The target was TonB from Enterobacterales, a protein that powers nutrient uptake across the outer membrane. Its site comprised an exposed strand near the C-terminus, an extended loop running into a short helix, and a second loop bearing aromatic and charged side chains.

Target sequence: MKTLSQILLLLFSIYAENAVANEIHYPERAFKLNQSGYVRVVYDIDENGKVMDARIIESSPKFLFDDSVKEQLYKWKFDKGNPKKDVHLTVKFEK

Starting design, a 68-residue minibinder: MYYREIIVWSSGRSITYYIRDGKSRYFDENGEPFKSREAAVKVMRSDPDPADITVKVLSKPEPLEEEQ

Predicted complex (target, then binder):
Amino acid sequence: MKTLSQILLLLFSIYAENAVANEIHYPERAFKLNQSGYVRVVYDIDENGKVMDARIIESSPKFLFDDSVKEQLYKWKFDKGNPKKDVHLTVKFEK
Amino acid sequence: MYYREIIVWSSGRSITYYIRDGKSRYFDENGEPFKSREAAVKVMRSDPDPADITVKVLSKPEPLEEEQ
């Protein structure tokens, strides 16, 4: 059983967090390398407004932006009660 | 040196944001600033069909103010 201090650390993290914005930021490594490119992704939104099953259908350069886009996309949140399938998104990164 | 990111949603509505020193500023489809971060986030969450996004980092601010 974990201690009360671990619960307080979790509450502190929640307390410090403002509402999460649906943003995509330039990946740090790609930015430092002066790399531009794009990612085309398809994802689902469940009944709770959570992003599910994000799939890369095209990217250039391969692998440079893919994981970062998916990682950030999974943090997105939408309003409950409006589930969707196969939402298409293109993210372009310009220097 | 300061960097900003510009995000443009093209689904017939535009939410532009800039990031400077870890803080975001959000503007609605008319170029008007939202009164709070929470107001902008509510719009983002209510639009489950975002279109293409362009991410650009600027070395200094670029104004989005309306001309007189």
């Amino acid at each position: 059983m974990k201690t009360l201090s671990q619960i307080l650390l979790l509450l502190f993290s929640i307390y410090a967090e403002n509402a999460v914005a649906n943003e995509i930021h330039y990946p740090e490594r790609a930015f430092k390398l002066n790399q531009s490119g794009y990612v085309r992704v398809v994802y689902d939104i469940d009944e709770n407004g959570k992003v599910m099953d994000a799939r890369i259908i095209e990217s250039s350069p391969k692998f440079l932006f893919d994981d970062s886009v998916k990682e950030q996309l999974y943090k997105w949140k939408f309003d409950k009660g409006n589930p969707k399938k196969d939402v298409h998104l293109t993210v372009k990164f310009e220097k | 040196m300061y960097y900003r990111e510009i995000i443009v949603w093209s689904s017939g509505r535009s939410i532009t944001y800039y990031i400077r020193d870890g803080k975001s500023r959000y503007f609605d489809e008319n170029g008007e600033p939202f009164k709070s971060r929470e107001a902008a986030v509510k719009v983002m969450r209510s639009d489950p069909d975002p279109a293409d996004i362009t991410v650009k980092v600027l070395s200094k601010p670029e104004p989005l103010e309306e001309e007189q």

All structures and outcomes here were computed, so every effect on binding is a prediction and not a measurement.

At the start, the binder's fourth strand paired with the backbone of target T90, K92 and E94. Its helix lay against target A19 to N22 and K77 to D79, while its other strands met target N22 to Y26. Each step altered the working design, meaning the best variant so far. Substitutions always refer to the binder.

In step 1, the predicted effect of D49E+V57K was positive. Binder loop residue D49 had only grazed target K84 and V87, whereas the longer glutamate rested on both and formed a salt bridge with K84. On the fourth strand, lysine kept valine's contacts with target Y26 and F31. The added reach at 49 may have helped, but neither substitution was tested alone. Both were carried forward.

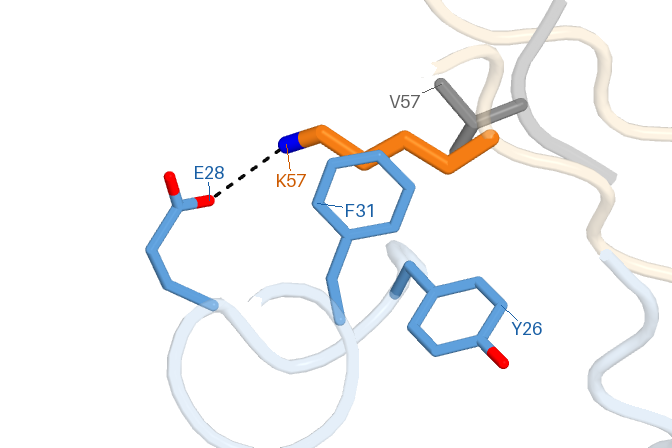
V57K with target Y26, E28 and F31, showing the old side chain in gray, the new one in orange and target residues in blue. In every panel, a dashed line is a polar contact in that particular model; the description keeps to bonds found in a majority of the models.

Step 2, R20A+V55Y, was strongly disfavored by the calculation. Binder R20, on the second strand, had no lasting target contact, but V55 sat against target I24, Y26 and F93 within the paired strand. No reliable complex emerged, plausibly because tyrosine was too bulky for that space.

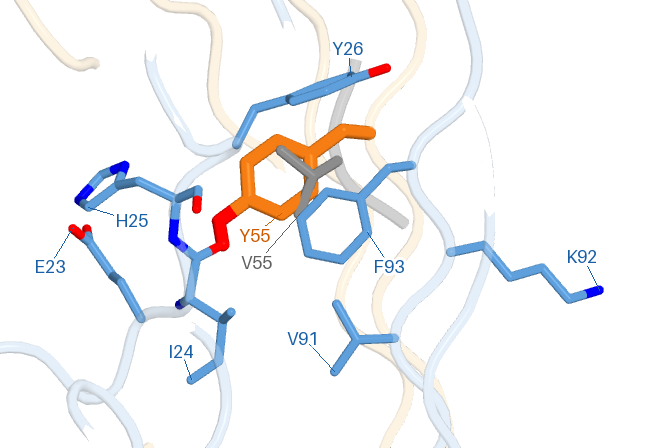
V55Y among target I24, Y26, K92 and F93.

V41M+T54K, in step 3, was far inferior by the score. Binder V41 had lain on target V20 and A21 from the helix, and T54 on target E94 from the fourth strand. The variant could not be placed with confidence. A long methionine may have fitted poorly against the loop, though the lysine could also have been responsible.

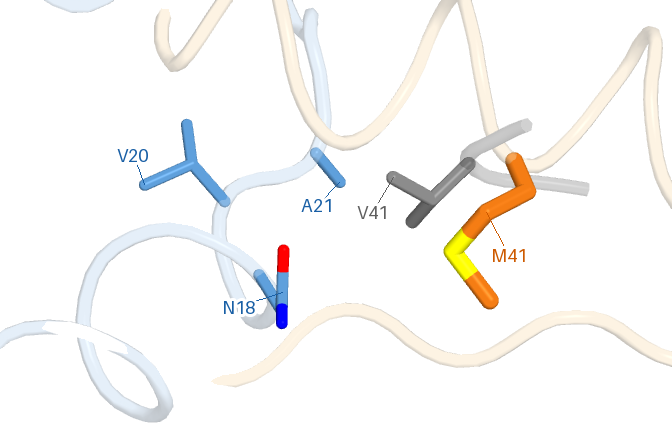
V41M near target V20 and A21, overlaid on the earlier design's pose.

Step 4, V41I+K57S, was predicted to be harmless but offered no gain, and it was not kept. Isoleucine touched target A19 and A21 instead of V20 and A21. Serine still met target Y26 and F31, adding contact with K95 and a backbone hydrogen bond to E94. Both positions apparently allowed some variation.

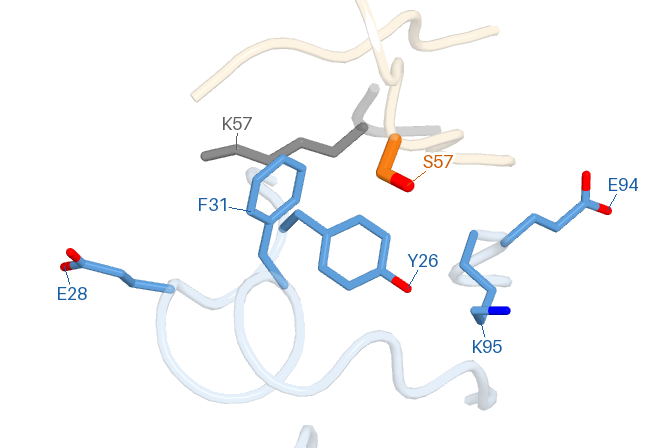
K57S with target Y26, F31, E94 and K95.

The predicted effect of P48N+S59K in step 5 was neutral, leaving the working design unchanged. Asparagine retained proline's contact with target F78 and also reached K84, while position 59 had no steady partner before or after. These loop positions seemed to accept polar side chains.

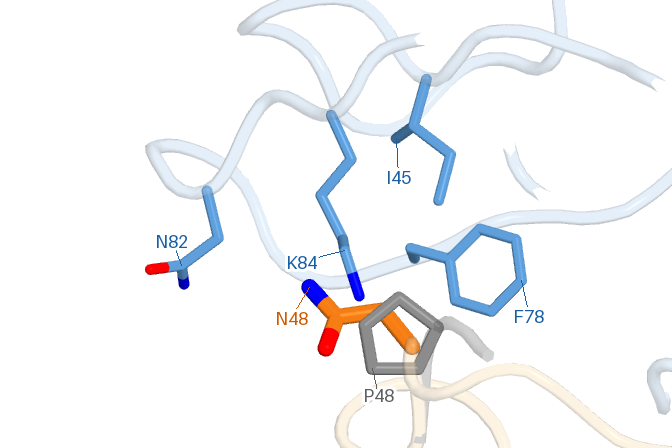
P48N beside target F78 and K84.

In step 6, P50F+I53T was predicted to be very harmful. Binder loop residue P50 had leaned on target W76, and I53, in the paired strand, on target W76 and L89. The binding mode became uncertain. Threonine probably covered this hydrophobic patch poorly, although replacing the rigid proline with a large ring may also have mattered.

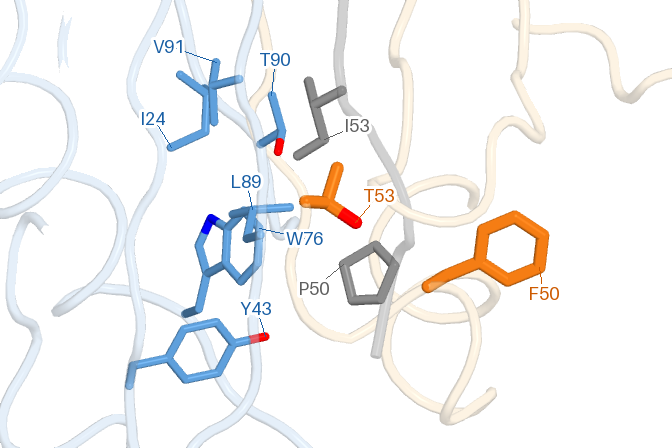
P50F+I53T on the earlier design's pose, with target I24, W76, L89 and V91.

The calculation heavily disfavored M44L+D47M in step 7. Binder helix residue M44 had contacted target A21 and N22, and loop residue D47 had just brushed target F78. The variant had no dependable placement, and those modest contacts did not explain so large a loss.

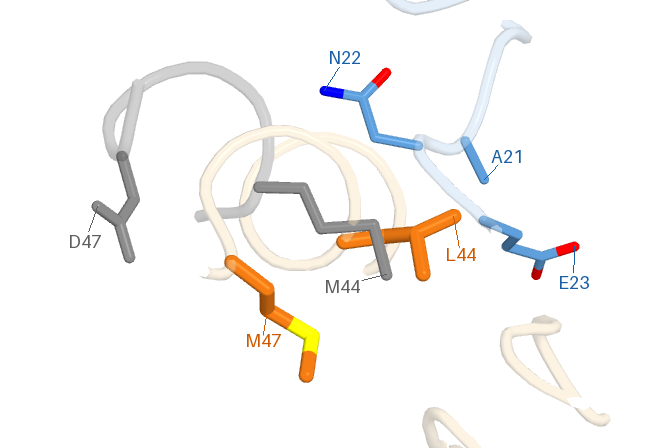
M44L+D47M superimposed on the earlier design's pose, with target A21, N22 and E23.

Step 8, V55Y+K57Y, had a strongly negative predicted effect. It put two large rings on the fourth strand, where valine and lysine had faced target I24, Y26, F31 and F93, and yielded no convincing complex. As in step 2, crowding at binder position 55 was a likely cause.

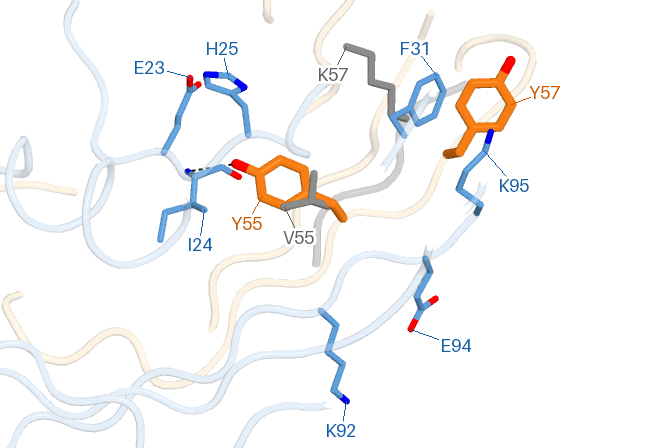
V55Y+K57Y with target I24, F31, K92 and E94.

P50L+V55F, in step 9, was predicted to bind much more weakly. The substitutions replaced the proline beside target W76 and the valine beside target I24, Y26 and F93, leaving the interface unresolved. Phenylalanine lacks tyrosine's hydroxyl, so bulk seemed the shared problem at 55, though every aromatic there came with a second substitution.

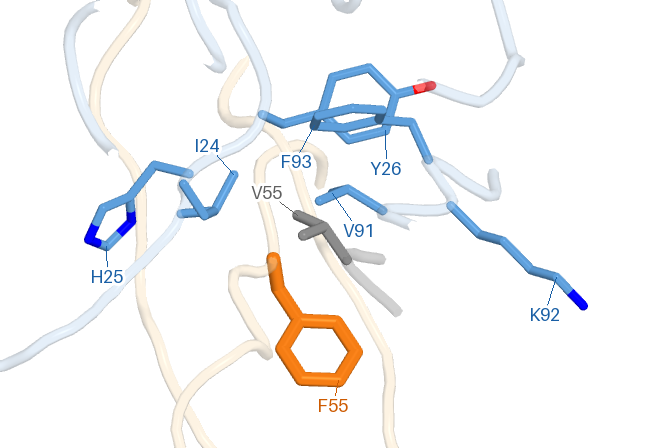
V55F laid onto the earlier design's pose, among target I24, Y26 and F93.

Step 10, M44L+K57W, was inferior by the score. Leucine stayed on target A21 but lost methionine's packing against N22. Tryptophan met target Y26 and F31, as lysine had, and gained a backbone hydrogen bond to E94. Binder R45 also lost its packing on target K77. The losses may have outweighed the gains, but the cost could not be assigned to either substitution.

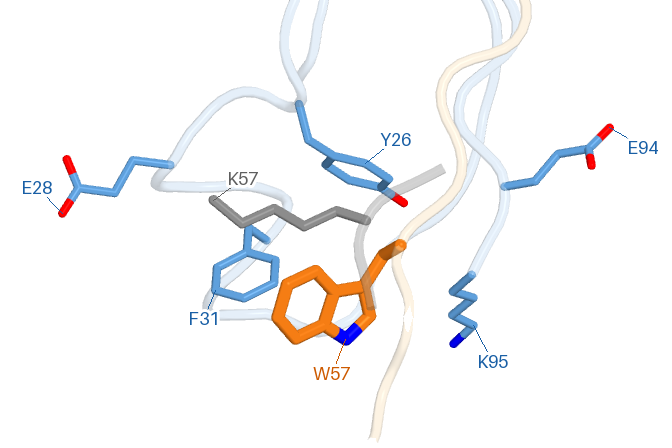
K57W beside target Y26, F31 and E94.

In step 11, the predicted effect of E5N+W9Q was negative. On the binder's first strand, E5 had hydrogen-bonded to target H25 and the backbone of target Y26, while W9 rested on target N22. The smaller amides may have supported this loop less well, but the modeled complex was too uncertain to tell.

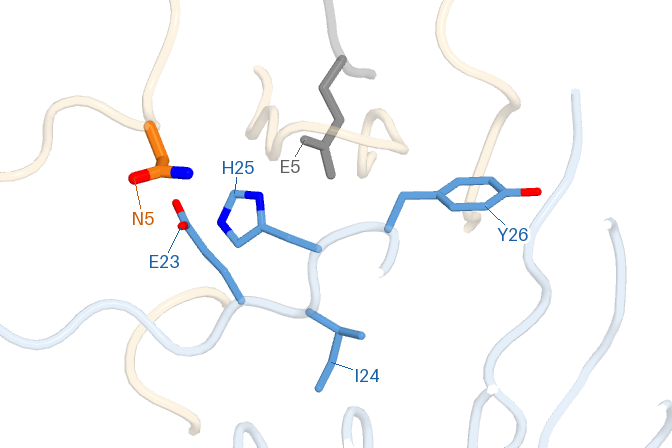
E5N with target E23, I24, H25 and Y26, in the earlier design's pose.

Step 12, Y17I+K56A, was strongly favored by the calculation. In the working design, Y17 on the second strand had no steady target contact, whereas isoleucine settled against target E23. Position 56 only skimmed target E94 as either lysine or alanine. Elsewhere, binder Y3 gained contacts with target Y26 and F31, and binder E5 came near the like charge of target E23. Better seating of the sheet may account for the gain. Both substitutions joined the working design.

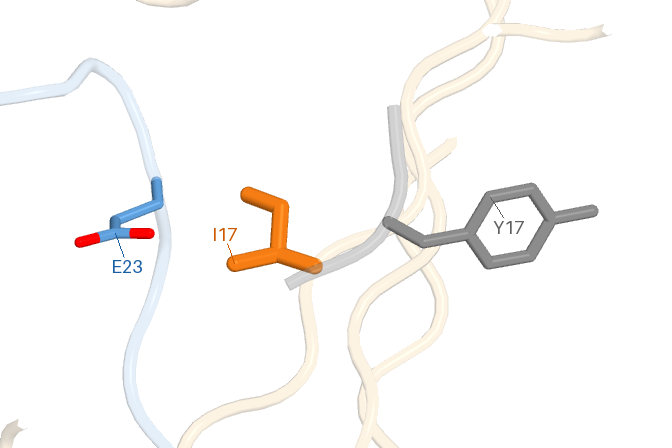
Y17I next to target E23.

M44L+T54I, in step 13, was about level by the score and was not retained. Leucine again gave up packing on target N22, though a backbone hydrogen bond to it remained. Isoleucine lay against target E94 as threonine had, suggesting that either β-branched residue suited this strand position.

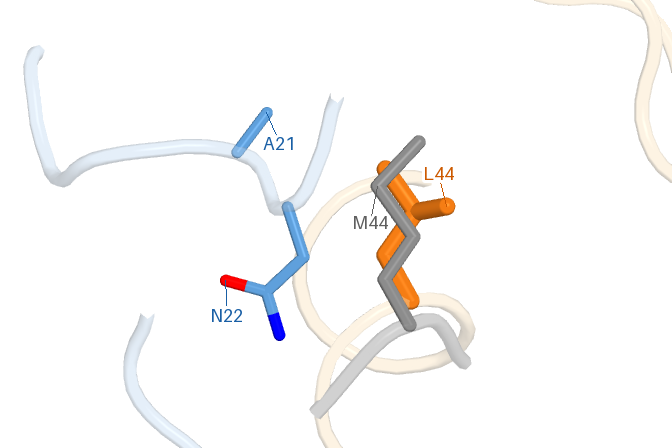
M44L with target A21 and N22.

Step 14, R37M+I53Y, was predicted to be severely harmful. Binder helix residue R37 had hydrogen-bonded to the backbone of target A19, and I53 had nestled among target W76, L89 and V91. No trustworthy arrangement was found. Methionine's side chain cannot donate that bond, and tyrosine may have overfilled the hydrophobic patch.

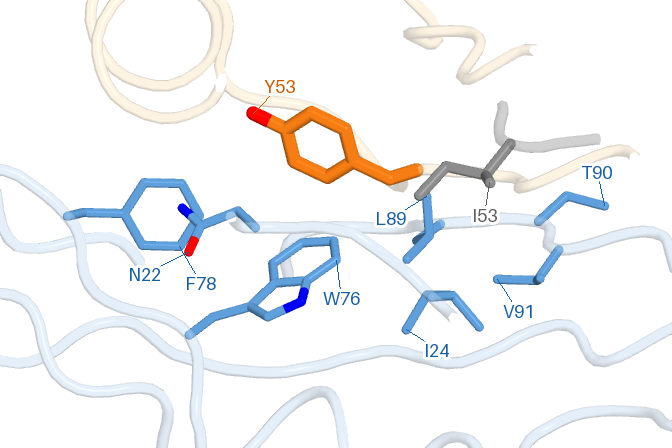
I53Y overlaid on the earlier design's pose, with target W76, L89 and V91.

With E5V+D47M in step 15, the binder was predicted to bind more tightly. Glutamate had hydrogen-bonded to the backbone of target I24 but sat close to the negative E23, whereas valine only lightly touched I24. Methionine at 47, like aspartate, hardly reached target F78. Relief of charge repulsion was a plausible explanation, and the gain came despite loss of the salt bridge between binder E49 and target K84. Both substitutions were kept.

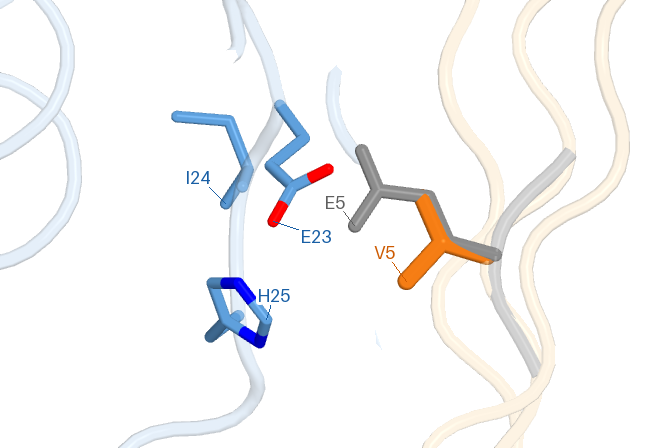
E5V near target E23, I24 and H25.

In step 16, R45V+I53W was far inferior by the score. Binder helix residue R45 had lain on target K77 and formed a salt bridge with D79, while binder I53 contacted target I24, W76, L89 and V91. The variant had no credible docking. Losing the charge pair, forcing a large ring into the patch, or both could explain this.

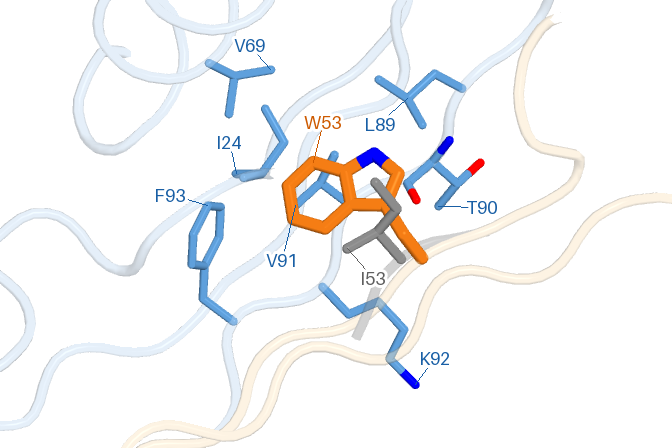
I53W placed on the earlier design's pose, with target I24, L89, V91 and F93.

Step 17, S24H+A51W, was disfavored by the calculation. On the third strand, serine had grazed target H25, and histidine only brushed target E23 and H25. On the fourth, A51 had made backbone hydrogen bonds with target H88 and T90, but tryptophan kept only the T90 pairing. Binder P50 also left target H88. This end of the strand may have loosened, and the return of the salt bridge to target K84 did not compensate.

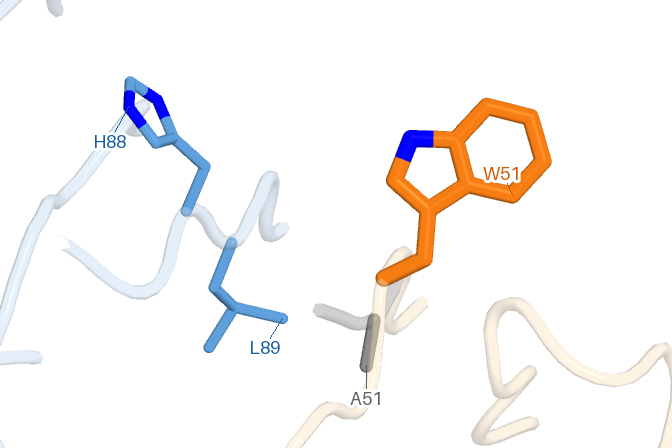
A51W beside target H88 and L89.

The best design overall came from step 15. It carried E5V+Y17I+D47M+D49E+K56A+V57K and was far superior to the start by the score, with a confidently modeled interface.

Final sequence: MYYRVIIVWSSGRSITIYIRDGKSRYFDENGEPFKSREAAVKVMRSMPEPADITVAKLSKPEPLEEEQ

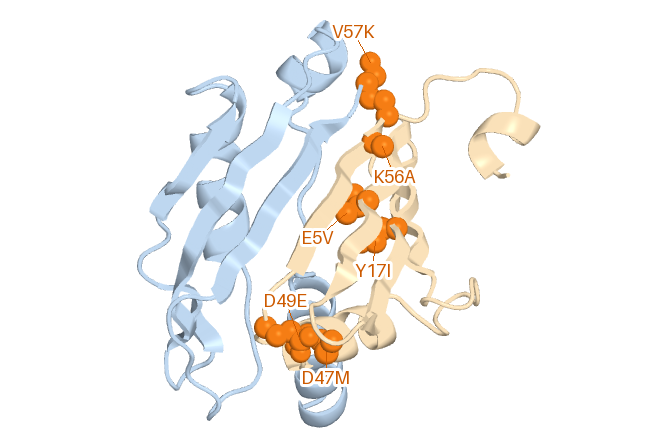
The whole final complex, with the target in pale blue, the binder in pale orange and side chains that differ from the start as orange spheres.

Overall, the predictions favored a binder strand paired with target H88 to E94 through positions 51, 53, 55 and 57. The preferred side chains were a small alanine at 51, isoleucine at 53 against target I24, W76, L89 and V91, and valine at 55 against target I24, Y26 and F93. At 57, lysine could lie along target Y26 and F31 while hydrogen-bonding to N34, though serine was also tolerated. The binder's helix added support through R37, a branched aliphatic residue at 41, M44, and R45 opposite target D79. Near target E23 and I24, the favored designs had uncharged, β-branched residues at binder positions 5 and 17.

Because substitutions came in pairs, these preferences remain inferences. The clearest things to avoid were aromatic rings at binder positions 53 and 55, with weaker evidence against a small polar residue at 53, tryptophan at 51 or 57, and a negative charge beside target E23.